Nanobody design against a bacterial antibiotic biosynthesis monooxygenase

Target sequence: MSNALTWIVLMSVRDGELDNARTLMREMVESTQAEPGTLAYEWFLTEDSSTCHLYERYADSDAAMVHIGTFGQKYAERFMGCFEPTNVHVYGEPSAEARTALDEFDATYFGTFGGFFR

Starting nanobody, numbered sequentially along the chain: QVQLVESGGGLVQAGDSLRLSCAASGRTDSIAVMAWFRQAPGKEREFVAAISLYFQLTYYADSVRGRFTISKDNAKNTVNLRMNSLKSEDTAIYYCAAAKRFMFSRGLTEENVDYWGQGTQVTVSS

The two are predicted to dock like this:
């Protein structure tokens, strides 16, 4: 069974915050590149820049908790100032610790049904 | 099961400060947010403030923003509400609340609360 943990954050960009959001995104990407257990970290923006999706994949729950810890310590307040999260969808079998943090975003959890990742 | 115990209520004069505390016990690893609600006589219970337990993000009702501060004791699942510049309109029973799930952008409502304390009376005389 794969230990990989994936989630997508669906969010809007707060009015007037696009420049701050772009700056924050670039900082978070740079920070996340140093995390050896983070396998994907991709931000997607609609053409009118009103809606942002963030796709994340981690080798396991421990790797996810490294990222979550950094987010909490460095970025959480700025993030909530730039973005308004509306949904978080989690794929895989997160540990109890990971669920504790993800529940603060009212995450919806989807267990593995099948398939593969290369 | 989670139990919530409030303390710190009392009678104060307008302009005074007061500190409320709420201690959570039991299966506290299952809660995502702790909050305060209040109910004035003849009114519906209303949201006051919330703090997320892992990320410690804070939220305030407009009527208390700038006067009240919610904080978490890092060593415990205990939250505090420091209430400054109290007004007679702040007179109410203050309830500690906890929820297992919380979307910061949607706020906390009575429908989303999983656990309630018994309440503590705050009376602000003019």
């Amino acid at each position: 069974m794969s230990n990989a943990l994936t989630w997508i954050v669906l969010m809007s960009v707060r009015d007037g915050e696009l420049d701050n959001a772009r700056t924050l995104m670039r900082e978070m990407v740079e920070s996340t590149q140093a995390e050896p257990g983070t396998l994907a970290y991709e931000w997607f923006l609609t053409e009118d820049s009103s809606t942002c999706h963030l796709y994340e994949r981690y080798a396991d729950s421990d790797a996810a908790m490294v990222h979550i810890g950094t987010f909490g310590q460095k970025y959480a307040e700025r993030f909530m100032g730039c973005f308004e999260p509306t949904n978080v969808h989690v794929y895989g079998e997160p540990s109890a610790e990971a669920r504790t943090a993800l529940d603060e975003f009212d995450a919806t959890y989807f267990g593995t049904f099948g398939g593969f990742f290369r | 099961q989670v139990q919530l115990v409030e303390s710190g209520g009392g009678l104060v004069q307008a302009g005074d400060s007061l500190r409320l505390s709420c201690a959570a016990s039991g299966r506290t690893d299952s809660i995502a947010v702790m909050a305060w609600f209040r109910q004035a006589p003849g009114k519906e219970r209303e949201f006051v403030a919330a703090i997320s337990l892992y990320f410690q993000l804070t939220y305030y009702a407009d009527s208390v923003r700038g006067r009240f501060t919610i904080s978490k004791d890092n060593a415990k699942n205990t939250v505090n509400l420091r209430m400054n510049s109290l007004k007679s309109e702040d007179t109410a029973i203050y309830y500690c609340a906890a929820a297992k799930r919380f979307m910061f952008s949607r706020g906390l409502t009575e429908e989303n609360v999983d656990y309630w304390g018994q309440g503590t009376q705050v009376t602000v005389s003019s």

All structures and outcomes described here are computed predictions, and none has been checked by experiment.

Trial 1. F102Y adds a hydroxyl to the binder's Phe102, a CDR3 residue whose backbone hydrogen-bonds to the backbone of target Asp103, Phe105 and Asp106. Predicted binding is about the same as for the starting design, which remains the baseline (the best design so far). Tyr102 keeps all three links, probably because they are made by main-chain atoms that the mutation leaves in place.

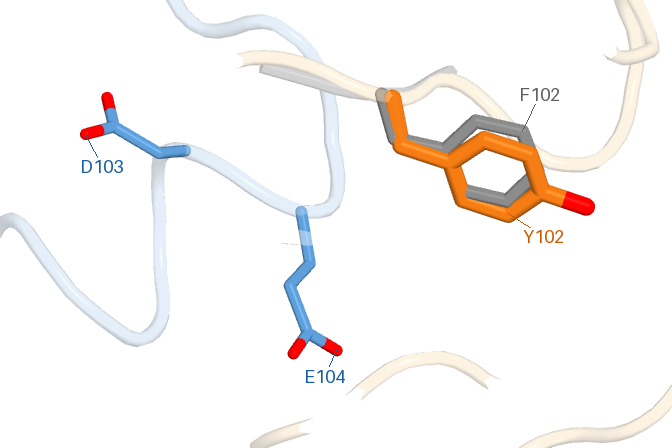
F102Y near target Asp103 and Glu104, with the old side chain in gray, the new one in orange and target residues in blue. In every panel, a dashed line is a polar contact in that particular model; some don't hold up in repeat predictions, and the text doesn't count them.

Trial 2. S52R replaces a small CDR2 serine that hydrogen-bonds to target Glu104 and rests against it. The modelled interaction gets weaker, and Ser52 stays. Arg52 touches the glutamate but forms neither a hydrogen bond nor a salt bridge, despite its opposite charge. In CDR3, Phe104 gains contact with target Pro85, but Met103 leaves target Pro85 and Thr86, and Phe102 loses a backbone bond. Arginine may be too long to present its polar end where serine holds its hydroxyl.

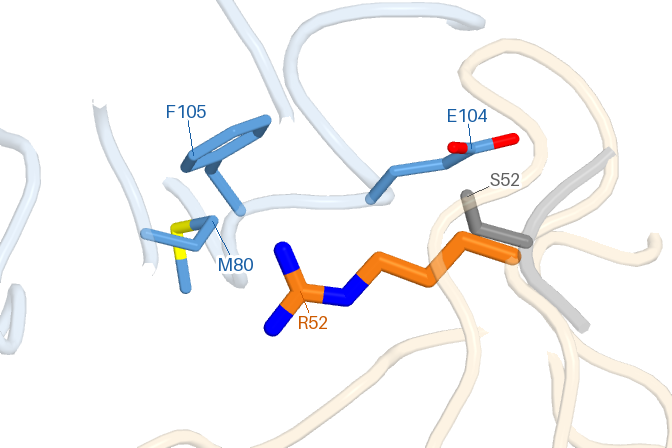
S52R with target Met80, Glu104 and Phe105.

Trial 3. A32L enlarges the CDR1 alanine that lies against target Asp103 and Glu104. Predicted binding hardly moves, so the baseline is kept. Leu32 touches only Asp103. The binder's Tyr54 gains contact with target Glu104, while its Arg101 loses a salt bridge to target Asp103 and a hydrogen bond to the backbone of target Asp106. Extra hydrophobic bulk seems to offer little beside these acidic residues.

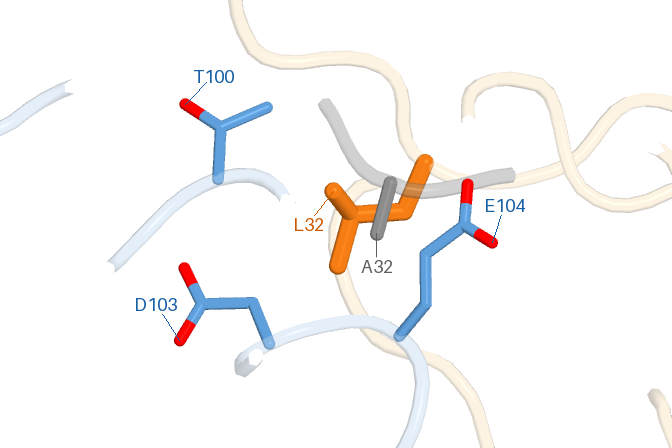
A32L with target Thr100, Asp103 and Glu104.

Trial 4. D29G removes the side chain of a CDR1 aspartate that only grazes target Thr100. The modelled interaction is essentially unchanged, and the mutation is not carried forward. Gly29 is just as marginal a contact, which suggests that this position lies outside the working interface.

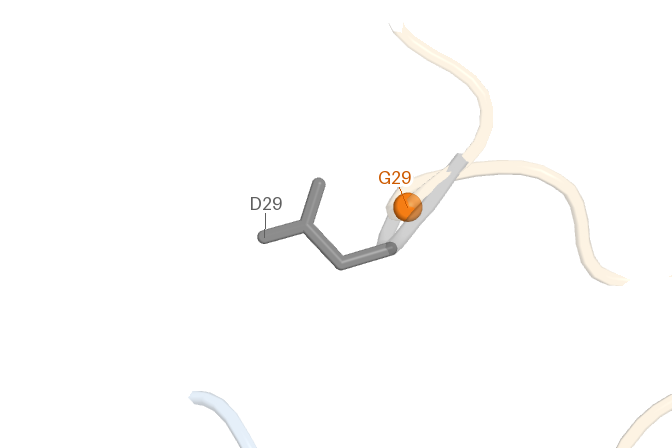
D29G, with no target residue near enough to be drawn.

Trial 5. F55S puts a small polar residue in place of CDR2's Phe55, which packs against target Ile68, Phe71, Gly72, Ala101, Glu104 and Phe105 and bonds to Glu104 through its backbone. This is predicted to diminish binding greatly, and Phe55 is retained. Ser55 makes only a hydrogen bond to Glu104. The binder shifts, bringing its Tyr54 onto target Glu97 and Thr100 and costing its Leu53 a backbone bond to target Glu104. The ring apparently fills a largely hydrophobic pocket between target helices, which serine cannot do.

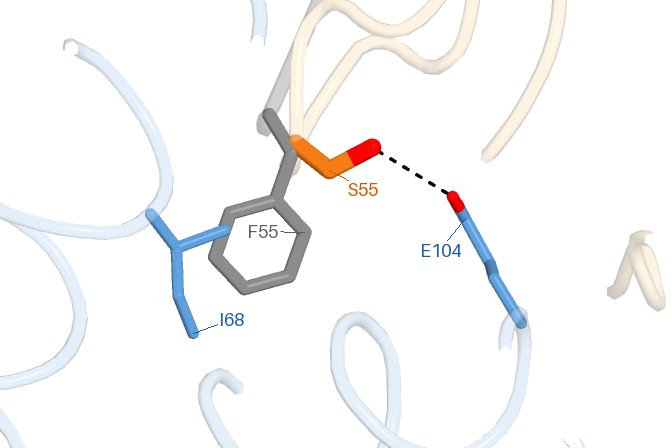
F55S with target Ile68 and Glu104, the old binder laid onto the new pose.

Trial 6. Y54L changes the neighboring CDR2 tyrosine, which lies on target Met65, Ile68 and Ala101 and has a backbone hydrogen bond to target Glu104. The result is a weaker modelled interaction, so the baseline stands. Leu54 keeps Ala101 and the backbone bond but no longer reaches Met65 or Ile68. The binder's Phe55 also rearranges, gaining target Ala76 while losing target Ala101 and its own bond to Glu104. In this pose, the shorter side chain probably gives up hydrophobic contact without finding a replacement.

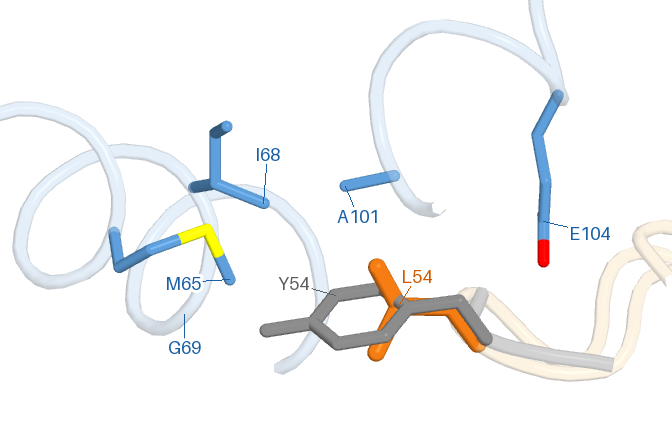
Y54L with target Met65, Ile68, Ala101 and Glu104.

Trial 7. L53R introduces a positive charge at CDR2's Leu53, whose only contact is a backbone hydrogen bond to target Glu104. Predicted binding diminishes, and leucine is kept. Arg53 preserves that bond but adds no salt bridge. Elsewhere, the binder's Ser52 stops packing on target Glu104, and its Arg106 loses a hydrogen bond to the backbone of target Thr86. The new charge finds no partner, though the local contacts do not fully explain the decline.

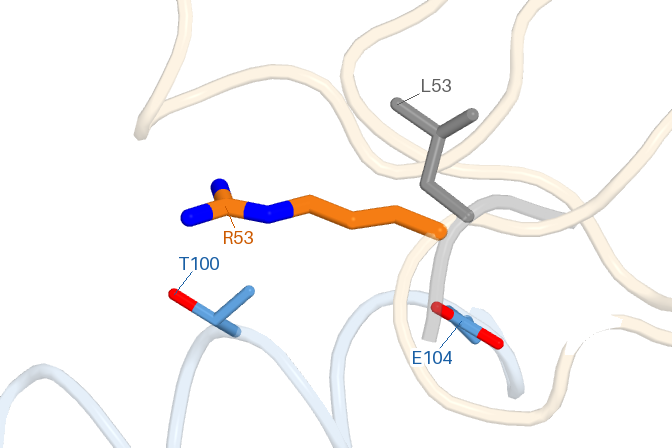
L53R with target Thr100 and Glu104.

Trial 8. F104W enlarges the binder's Phe104, a CDR3 residue that just brushes target Met80 and Glu104. There is no clear change in predicted binding, and the starting design is still the baseline. Trp104 packs on target Met80 and Phe105 and donates a hydrogen bond to the backbone of target Glu104. The position can evidently reach a hydrophobic patch, but the contacts do not show why this brings no gain.

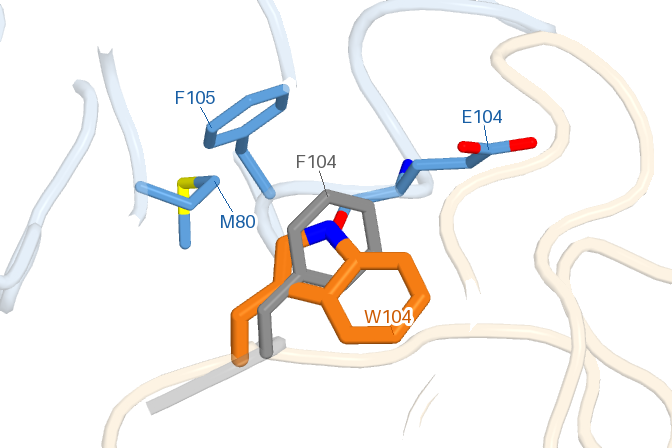
F104W with target Met80, Glu104 and Phe105.

Trial 9. Y54I and F104L together replace two aromatic binder residues with aliphatic ones. Tyr54 lies on target Met65, Ile68 and Ala101 with a backbone bond to Glu104, while Phe104 has only glancing contact with target Met80 and Glu104. The modelled interaction gets stronger, and the double mutant becomes the baseline. The binder settles into a different pose, with Ile54 on target Thr100 and Ala101. Leu104 packs on target Glu104 and Phe105 and pairs backbone to backbone with Glu104. The binder's Phe102 now also pairs with that glutamate, and its Ser105 bonds to target Asp106, while its Leu53 loses the bond to Glu104. Smaller side chains may let CDR3 lie more closely along this stretch of the target, but neither mutation is tested alone, so the credit belongs to the pair.

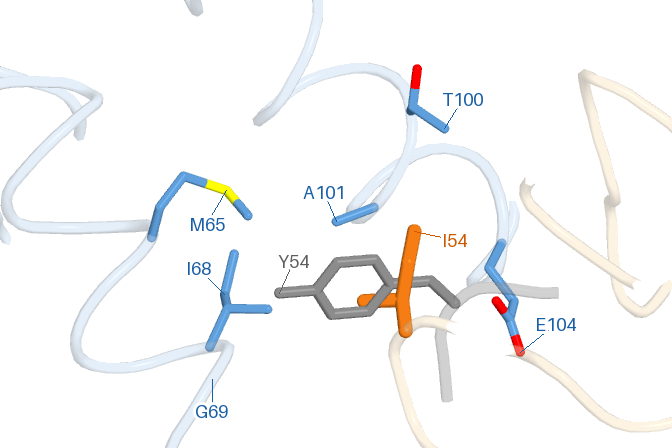
Y54I, one of the two mutations, with target Met65, Ile68, Thr100, Ala101 and Glu104.

Trial 10. I54A and S105N alter both CDR2 and CDR3. The binder's Ile54 rests on target Thr100 and Ala101, and its Ser105 hydrogen-bonds to target Asp106 through both backbone and side chain. Together they are predicted to diminish binding sharply, and neither is adopted. Ala54 touches only Ala101, and Asn105 has no stable contact with the target. The lost packing, the lost hydrogen bonds or both could be responsible.

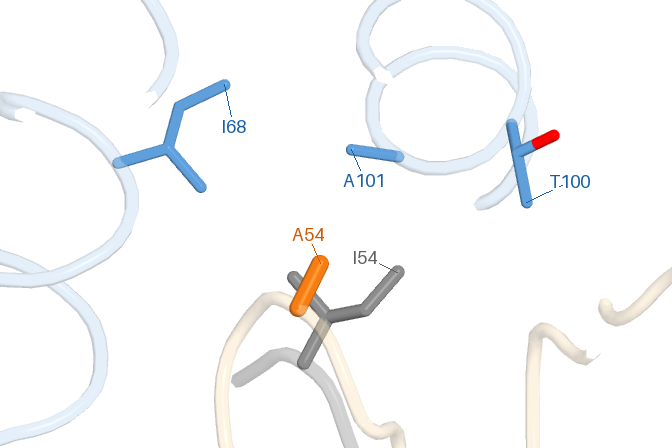
I54A, one of the two mutations, with target Ile68, Thr100 and Ala101.

Trial 11. L104M puts a longer, unbranched side chain at the binder's Leu104, which packs on target Glu104 and Phe105 and pairs with the backbone of Glu104. The mutation is predicted to boost binding and joins Y54I in the baseline. Met104 keeps these contacts, extends to target Met80 and adds a hydrogen bond from its backbone to target Asp106. Methionine is probably long enough to cover the hydrophobic patch, yet flexible enough to leave the main chain placed for bonding.

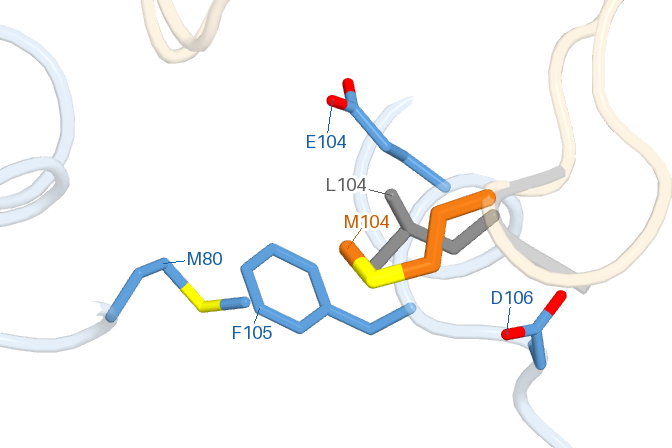
L104M with target Met80, Glu104, Phe105 and Asp106.

Trial 12. F55G strips the side chain from the binder's Phe55, which in this baseline sits against target Ile68, Phe71, Ala101, Glu104 and Phe105. The modelled interaction gets much weaker, so the baseline is unchanged. Gly55 merely skims target Gly72, Ala76 and Glu104, and a new contact between binder Leu57 and target Phe105 does not compensate. As with serine in trial 5, the likely cost is an unfilled pocket, which seems to matter in both poses.

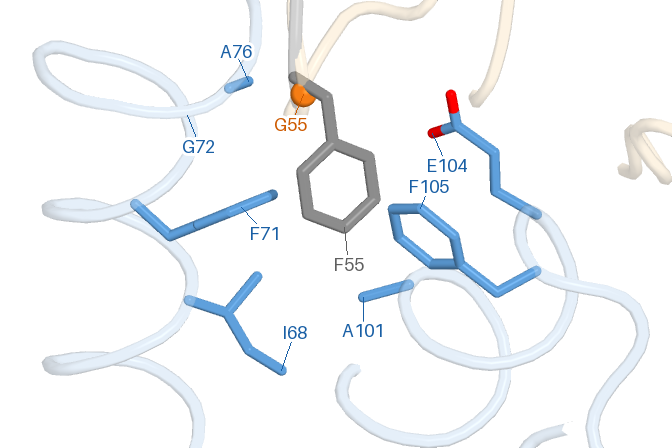
F55G with target Ile68, Phe71, Ala101, Glu104 and Phe105.

Trial 13. S105G removes the side chain of CDR3's Ser105, the residue that hydrogen-bonds to target Asp106 with both its hydroxyl and its backbone. A large drop in predicted binding follows, and serine stays. Gly105 is left with only a faint contact to target Met80, and the pose shifts. The binder's Tyr59 and Phe102 lose their hydrogen bonds to target Glu104, while the backbones of its Leu53 and Ile54 bond to it, much as in the starting design. Ser105 probably helps fix the position of CDR3, so the asparagine in trial 10 may well have contributed to that loss.

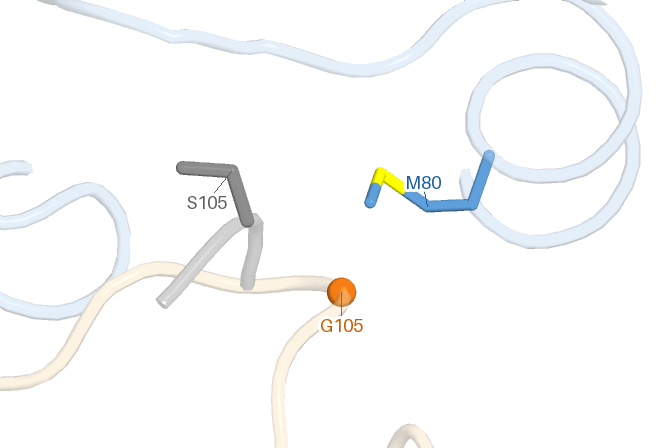
S105G with target Met80, the old binder laid onto the new pose.

Trial 14. M104W places a bulky ring at the binder's Met104, which covers target Met80, Glu104 and Phe105 and bonds through its backbone to Glu104 and Asp106. Binding is predicted to diminish markedly, and Met104 is retained. Trp104 makes the same contacts as in trial 8, but the pose shifts back toward the starting arrangement. The binder's Tyr59 and Phe102 lose their bonds to target Glu104, and its Ser105 loses the backbone bond to target Asp106. Tryptophan appears to suit the starting pose about as well as phenylalanine does, but to be too bulky for the newer one.

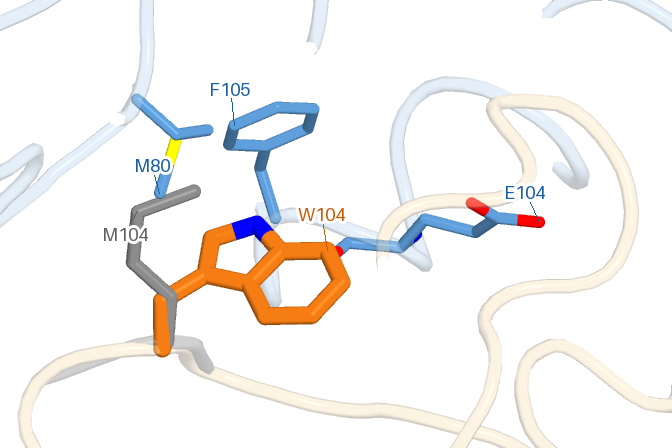
M104W with target Met80, Glu104 and Phe105, the old binder laid onto the new pose.

Trial 15. L57I and F102Y are both conservative mutations. CDR2's Leu57 lies on target Ala76 and Met80, while CDR3's Phe102 packs on target Glu104 and pairs with its backbone. With both in place, the modelled interaction is far weaker, and the baseline holds. Ile57 keeps the same partners, but the pose shifts and Tyr102 pairs with the backbone of target Asp103 and Asp106 instead. The binder's Met104 and Ser105 lose their backbone bonds to target Asp106, and its Tyr59 lets go of target Glu104. F102Y is neutral in trial 1, but it may be less welcome once the ring packs against the target. An effect of isoleucine's different branching cannot be ruled out.

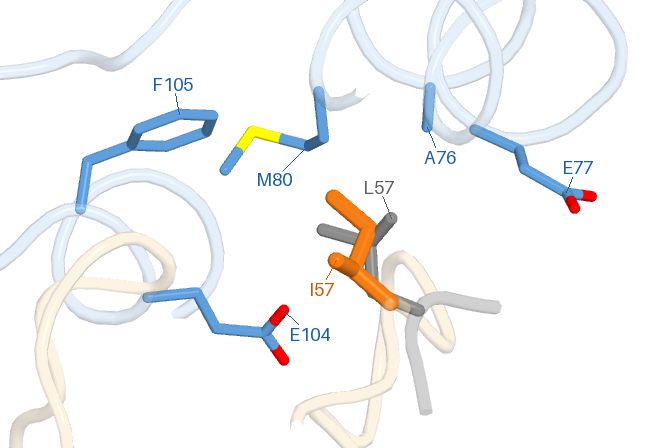
L57I, one of the two mutations, with target Ala76, Met80, Glu104 and Phe105.

Trial 16. S52H substitutes an imidazole ring for the CDR2 serine that hydrogen-bonds to target Glu104. Predicted binding falls steeply, and the mutation is dropped. The complex cannot be modelled with confidence, so no contacts can be assigned to His52. Taken with the arginine in trial 2, this suggests that there is room here only for a small hydrogen-bond donor.

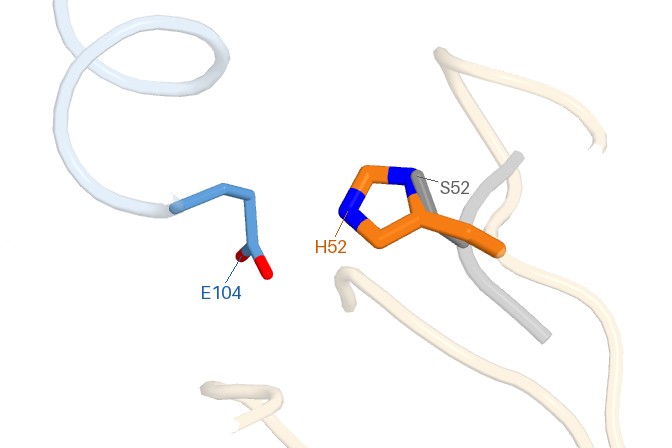
S52H with target Glu104.

The best design overall comes from trial 11 and differs from the start by Y54I and F104M. Its modelled interaction is much stronger than the starting nanobody's, and its interface is predicted with confidence.

Final sequence: QVQLVESGGGLVQAGDSLRLSCAASGRTDSIAVMAWFRQAPGKEREFVAAISLIFQLTYYADSVRGRFTISKDNAKNTVNLRMNSLKSEDTAIYYCAAAKRFMMSRGLTEENVDYWGQGTQVTVSS

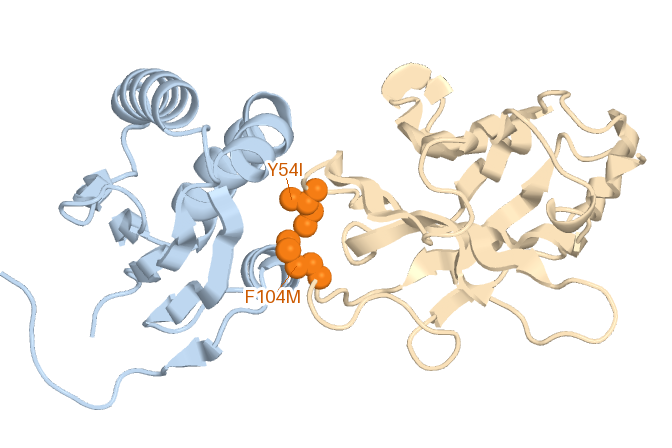
The whole final complex, with the target in pale blue, the binder in pale orange and the side chains that differ from the start as orange spheres.

The predictions favor a binder that combines hydrophobic packing on the target's helices with hydrogen bonds to target Glu104 and Asp106. In CDR2, position 55 needs a large hydrophobic side chain such as phenylalanine for the pocket lined by target Ile68, Phe71, Ala101 and Phe105. Beside it, Ile54 covers target Thr100 and Ala101, and Leu57 covers target Ala76 and Met80. The hydroxyls of binder Ser52 and Tyr59 hold target Glu104.

In CDR3, the predictions favor a flexible hydrophobic residue at 104, with methionine the best of those tried, to reach target Met80 and Phe105 while the backbones of binder residues 102 and 104 pair with target Glu104. Position 105 is best left as serine, bonded to target Asp106. The binder's Arg101 supplies a salt bridge to target Asp103, and the mutations tried in CDR1 make little difference.

The changes predicted to diminish binding, and so to avoid, are shrinking position 55, enlarging 52, placing arginine at 53 and removing the hydroxyl at 105. Mutations that are harmless in the starting pose, such as tryptophan at 104, should not be assumed to stay harmless once CDR3 has repositioned.